# Antibody recognition of a 4'-phosphopantetheinyl transferase

The target is a 4'-phosphopantetheinyl transferase superfamily protein from Mycoplasmatota: MNIGVDLVELNRFSSKNEKFFKRFMHEEEFAKFSQLNSKNQKIVYAASIWGIKEAMFKADNNYAKFAEFYIQRDENDQFWVHPNFDITISHTGRLLVAIVSKKNK

The starting antibody Fv, numbered sequentially along each chain, is: VH: EVQLQQPGPVLVKPGASVRMSCKASGYTDDLDLMNWVKQSHGKSLEWIGIILTYTGTAKYNQKFKGKATLTVDTSSSTAYMELNSLTSEDSAVYYCTREPMVGFGEDYEEYWGQGTSVTVSS VL: DVVLTQTPLSLPVNIGDQASISCKSTKSLVRENGKNKLDWYLQKPGQSPQLLIYLASKRISGVPDRFSGSGSGTDFTLKISRVEAEDLGVYYCFQSLHGFTFGSGTKLEIK

Co-folded model of the target and the binder:
């Protein structure tokens, strides 16, 4: 399957500590996470990382170990990017959906 | 410290199904990955599938799609594999393994169960 | 689909000998980050497999330095500089880039 979809409840991350986040975030992602100023920004960031990575795993089992790879923001800090996937997310105050599509064969 | 307990040998008839467990004791992490591996007598290891324990998302080797079903019960720290429509070619030792979601490095720990021997005999 | 071919299939040695095991892949095992997704396992008699080497050349904590892995792309080698009795068993290479595949196995045994 070239497409992965994941639905994430944001409250899943509201009580988690740094050790939990380090287990699925690449060190560069955790560094950015740690610089966010508000708890809500941290929760949305963590849910975005998790949702995108689980969607990537659903599309390609080579992405099972979430901390081994890094997803980036584009130059304008508006979109998530990865060399092998097109990525989009949408979220409400409670839920986040992540959709990924593998680029090229 | 972490141990994966699998049931002892089972004997089943062709056409039946078997569901085997893999229970973790010691410490369990919500973010672990569970793999299942088949080893037929005198043959190499074959990867069956992987399941993310936190969400129950599973991926399968194409050869085992429709044959194997992976599930987890986080409340009991137990992973399950069900094999259906058994034939003599399914006779093997089946291992479960548990590994962390983090990449390899200083804190990487991988655990294997002792295996469950399944014999399909008429 | 990826095939991992190990040679030799059987490797009789004396204690203290050097042993060398080859693993060849039908597809490159280099991930987008430049790392080789090739691991080595040892299955001792009557035991479950245990991970020895990851990312082609990195030893798992507790694995003696007489074990070394090398290679890149499609050709990989595991070497044991001085075989000890505890090293006996079946060695498997394992790739995790194109699905998950084990090699055919190499039995290290005493002459």

All structures here are computed rather than measured, so every effect on binding is a prediction.

## Heavy CDR-H2 and its neighbors

The first mutant combines heavy L33T/L52K with light F100P. Heavy L33 rests on target A64, heavy L52 lies against target W50, E54 and F66, and light F100 grazes target N61. Predicted binding is much weaker. No reliable pose emerges, so the cause is uncertain, though lysine may be ill suited to a largely aromatic patch.

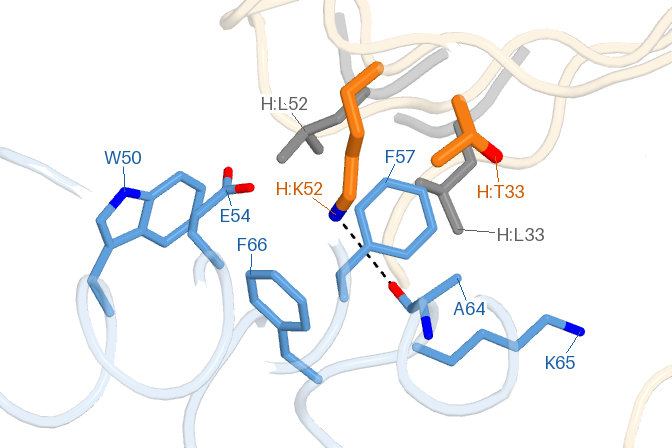
Heavy L52K and L33T near target W50, E54, A64 and F66, with old side chains gray, new ones orange and target residues blue. These views use one predicted model apiece and draw its polar contacts as dashes; a bond that most other predictions lack is treated as absent in the text.

Heavy I50W/T55R replaces an isoleucine touching target F57 and a threonine that meets target W50 and hydrogen-bonds to E54. This mutant is expected to be a far weaker binder. It cannot be placed with confidence, and either larger side chain might crowd the interface.

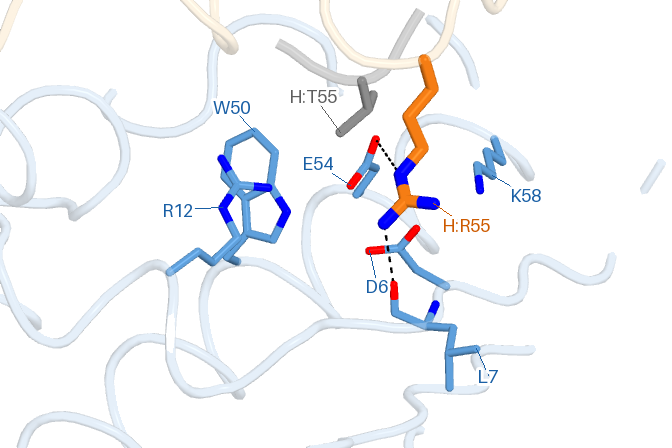
Heavy T55R with target R12, W50, E54 and K58.

Heavy T57R comes with light L97I. The threonine hydrogen-bonds to target E54 and contacts F57 and K58, while the leucine skims target N62. The predicted effect is strongly negative. The isoleucine settles against N62, and the arginine forms a salt bridge with E54 but leaves F57 and sits near positive K58. Repulsion and poorer fit may outweigh the new ion pair.

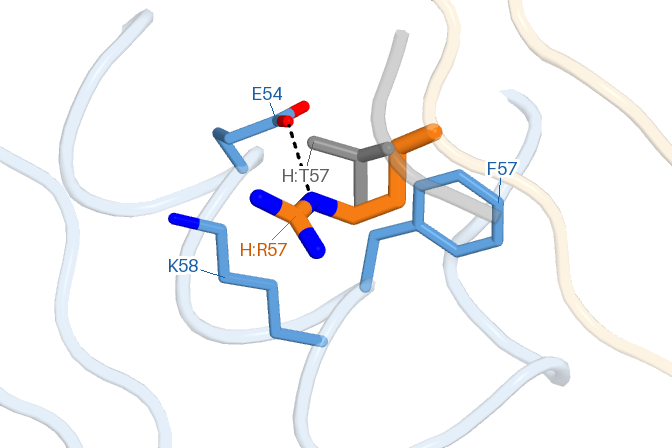
Heavy T57R beside target E54, F57 and K58.

## The aromatic patch and its polar rim

Heavy M101F is paired with light K37N. The methionine contacts target F24, W50, K65 and F66, with a backbone hydrogen bond to F66, and the lysine forms a salt bridge with target E68. Predicted binding is stronger, and this mutant becomes the parent sequence. The phenylalanine nestles among target R23, F24, W50 and F66, while the asparagine makes no lasting contact. A ring plausibly suits these aromatic neighbors, although neither mutation is tested alone.

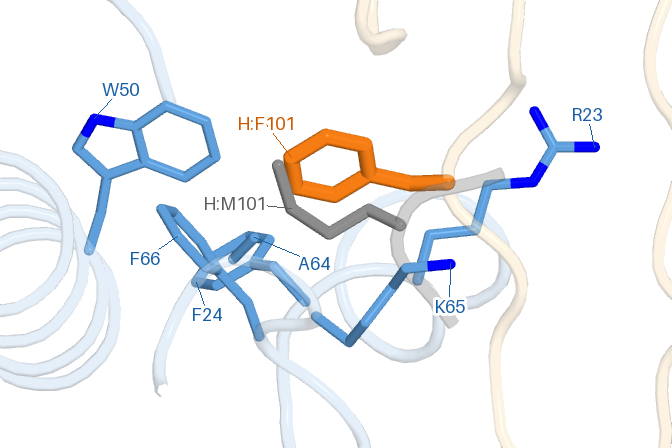
Heavy M101F among target R23, F24, W50 and F66.

Heavy K59A/G105S accompanies light L97K. Heavy K59 touches target F57 and hydrogen-bonds to its backbone and to N61. Heavy G105 has no steady partner, and light L97 now rests on target N62. The predicted effect is positive, and all three mutations join the parent sequence. The alanine still touches F57 and N61, the serine stays free, and the new lysine only brushes N62. Heavy L31 gains contact with target R23, so the benefit may come from better overall seating.

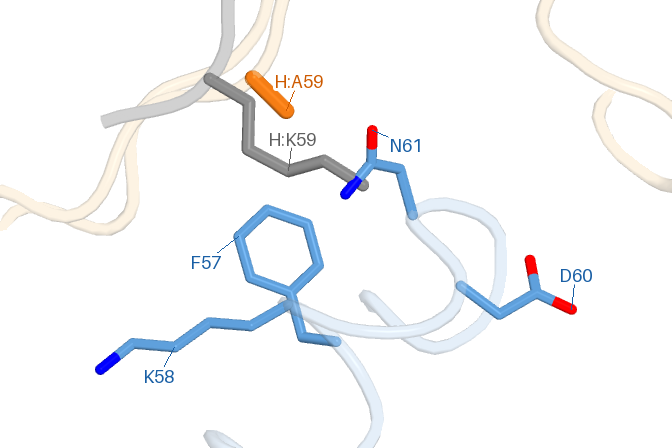
Heavy K59A near target F57, K58 and N61.

## Around target E54, K65 and E68

Heavy Y54D/T55E alters a tyrosine lying against target R12, F13, F20 and W50, and the threonine bonded to target E54. Predicted binding is far weaker. The pose shifts, and the new acids form salt bridges with target R12 and K58, respectively. Both approach negative E54, however, and the glutamate also nears target D6. Repulsion and lost aromatic packing probably dominate.

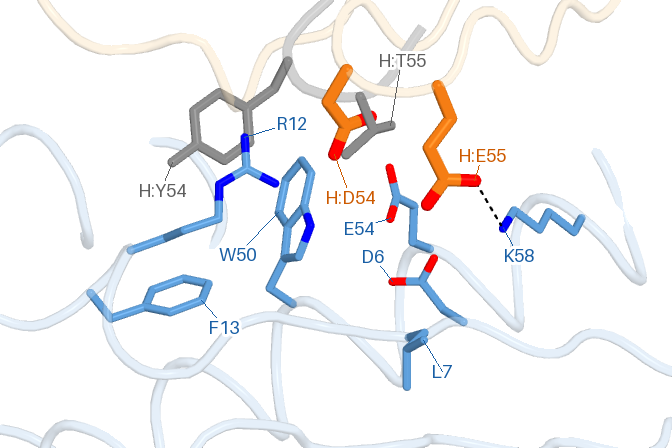
Heavy Y54D/T55E with target D6, R12, W50, E54 and K58.

Heavy E99D and light R31Y change residues that form salt bridges with target K65 and E68, respectively. The mutant is expected to be a much weaker binder. Both replacements make only glancing contacts in a shifted pose. The shorter aspartate may be unable to hold K65, though the tyrosine could also contribute.

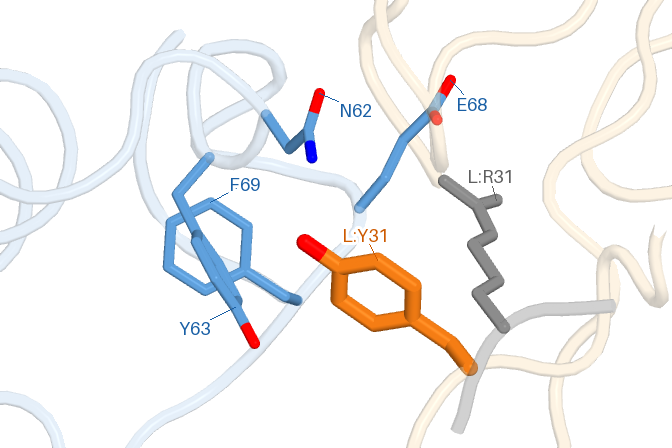
Light R31Y near target N62, Y63 and E68.

Heavy G103R is combined with light F100Y. The glycine shares a backbone hydrogen bond with target R23, and the phenylalanine contacts target N61. Here the predicted effect is sharply negative. The arginine touches target E68 but approaches positive K65, while the tyrosine merely skims target A64 and K65. Heavy F101 loses its backbone bond to R23, suggesting that the loop may need glycine's flexibility.

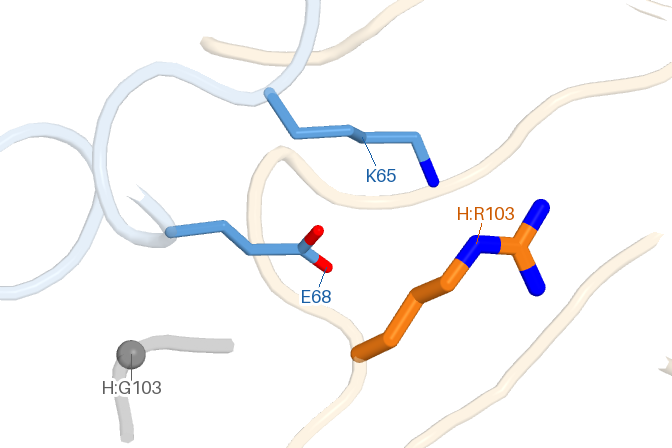
Heavy G103R near target K65 and E68, with the old binder overlaid on the new pose.

## Nonpolar contacts across the heavy loops

Heavy L31V/A59F changes a leucine touching target F20, R23 and W50, and the alanine beside target F57 and N61. Predicted binding is much weaker. Without a dependable pose, one can only suggest that valine reaches too little of its patch or that the rigid ring lacks room.

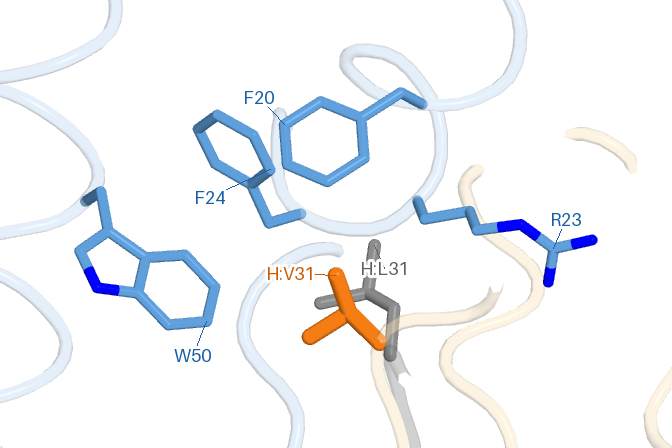
Heavy L31V with target F20, R23, F24 and W50.

Heavy Y54F/V102I comes with light R31P. The tyrosine covers target R12, F13, F20 and W50, the valine grazes target R23, and the arginine pairs with target E68. Predicted binding is essentially unchanged, and the parent sequence stays. Both heavy replacements preserve the old contacts, while proline gives up the salt bridge. The tyrosine hydroxyl and that bridge appear dispensable in this combination.

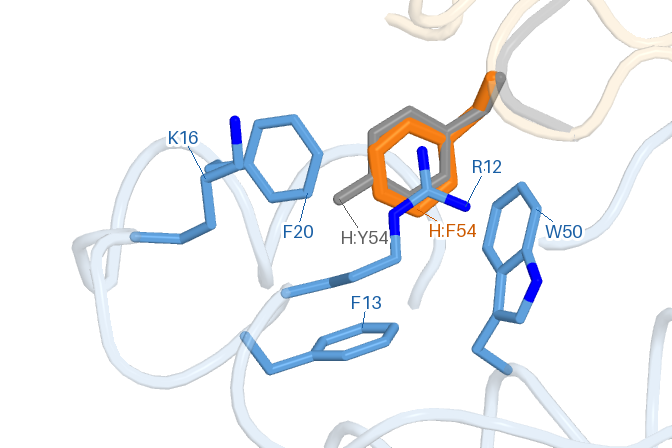
Heavy Y54F against target R12, F13, F20 and W50.

Heavy F104V is joined by light N33L/G99N. The phenylalanine spans target K22, H26, E27 and F30, light N33 brushes target E68, and light G99 makes a backbone bond to target N62. A weaker binder is expected. Valine retains only E27, leucine grazes H26, and the new asparagine keeps the N62 bond. Light S96 loses its own bond to N62, so disturbance of the light loops may matter alongside the reduced packing.

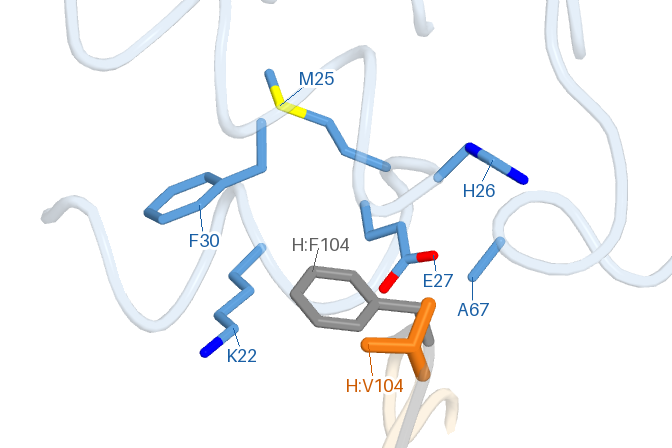
Heavy F104V near target K22, H26, E27 and F30.

## The surface around target W50 and F57

Heavy T57Y and light K97N replace a threonine bonded to target E54 and a lysine skimming target N62. The predicted effect is strongly negative. The pose moves, and although the asparagine gains a backbone bond to N62, the tyrosine touches target F57 and K58 without bonding to E54. As with arginine, this site seems to prefer a compact hydroxyl side chain.

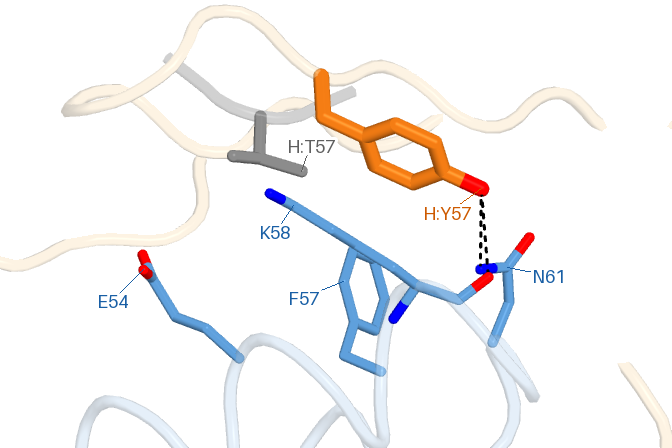
Heavy T57Y beside target E54, F57 and K58.

Heavy T55V with light R31G removes a hydroxyl bonded to target E54 and an arginine paired with target E68. Predicted binding is far weaker. In the displaced pose, valine scarcely reaches target D6 and E54, and glycine has no stable contact. Valine resembles threonine in shape, and the E68 bridge was expendable in the proline mutant, so the missing hydroxyl is the likelier cause.

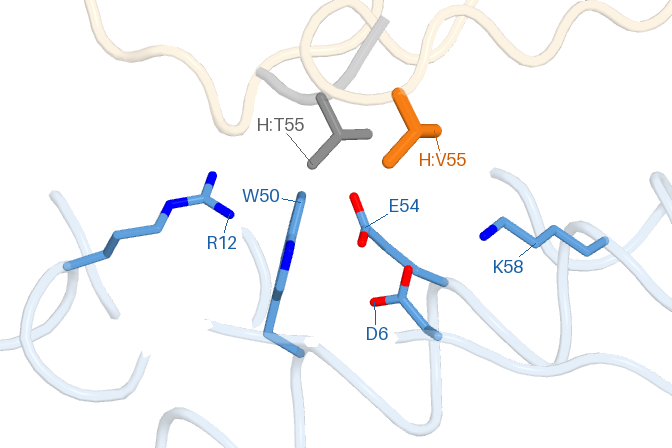
Heavy T55V near target D6, W50 and E54.

Heavy L52I/Y108R changes the leucine against target W50, E54 and F66, and a tyrosine just reaching target K65. This mutant is expected to be a stronger binder and becomes the parent sequence. Isoleucine trades E54 for target F57, giving it wholly aromatic partners. That better match may explain the gain, since the arginine's position near positive K65 offers no obvious benefit.

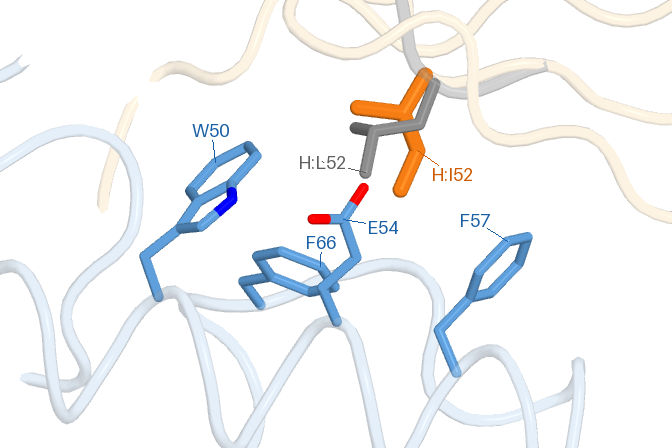
Heavy L52I among target W50, E54, F57 and F66.

Heavy Y54F/F104L is combined with light R31K. The tyrosine now also touches target K16 and hydrogen-bonds to the target R12 backbone, heavy F104 spans target K22, H26, E27 and F30, and the arginine pairs with target E68. The predicted effect is about neutral, leaving the parent sequence in place. The new ring loses those added contacts but keeps its main packing, and lysine preserves the salt bridge. Leucine only grazes target A67 and E68, so lost heavy F104 contacts alone probably do not explain the earlier F104V mutant.

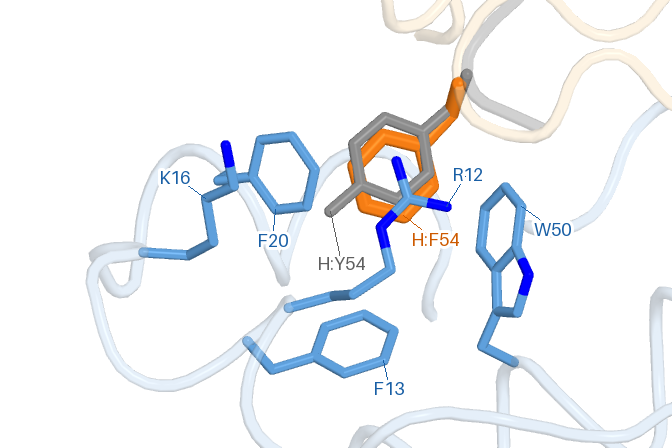
Heavy Y54F with target R12, F13, K16, F20 and W50.

## What the target favors

The best design carries heavy L52I/K59A/M101F/G105S/Y108R and light K37N/L97K. Its modeled interface is confident, and it is expected to be a much stronger binder than the start.

Its sequence is: VH: EVQLQQPGPVLVKPGASVRMSCKASGYTDDLDLMNWVKQSHGKSLEWIGIIITYTGTAAYNQKFKGKATLTVDTSSSTAYMELNSLTSEDSAVYYCTREPFVGFSEDREEYWGQGTSVTVSS VL: DVVLTQTPLSLPVNIGDQASISCKSTKSLVRENGKNNLDWYLQKPGQSPQLLIYLASKRISGVPDRFSGSGSGTDFTLKISRVEAEDLGVYYCFQSKHGFTFGSGTKLEIK

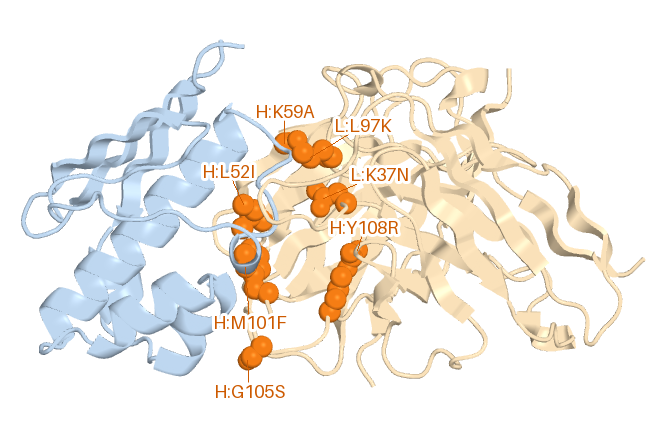
The final complex, with the target pale blue, the binder pale orange and side chains that differ from the start as orange spheres.

The predictions favor nonpolar coverage of target F20, F24, W50, F57 and F66: leucine at heavy 31, isoleucine at heavy 50 and 52, and aromatic rings at heavy 54 and 101. Target E54 is best met by threonines at heavy 55 and 57, and target K65 by glutamate at heavy 99. Alanine suits heavy 59, and glycine suits heavy 103 beside target R23. Light 31 and heavy 104 tolerate some replacements.

Because the mutations come in groups, these preferences remain inferences. The predictions argue against charged or bulky replacements at heavy 55 and 57, and against charge at heavy 52 and 54. Where the target's acids and bases lie close together, a new salt bridge can bring repulsion with it.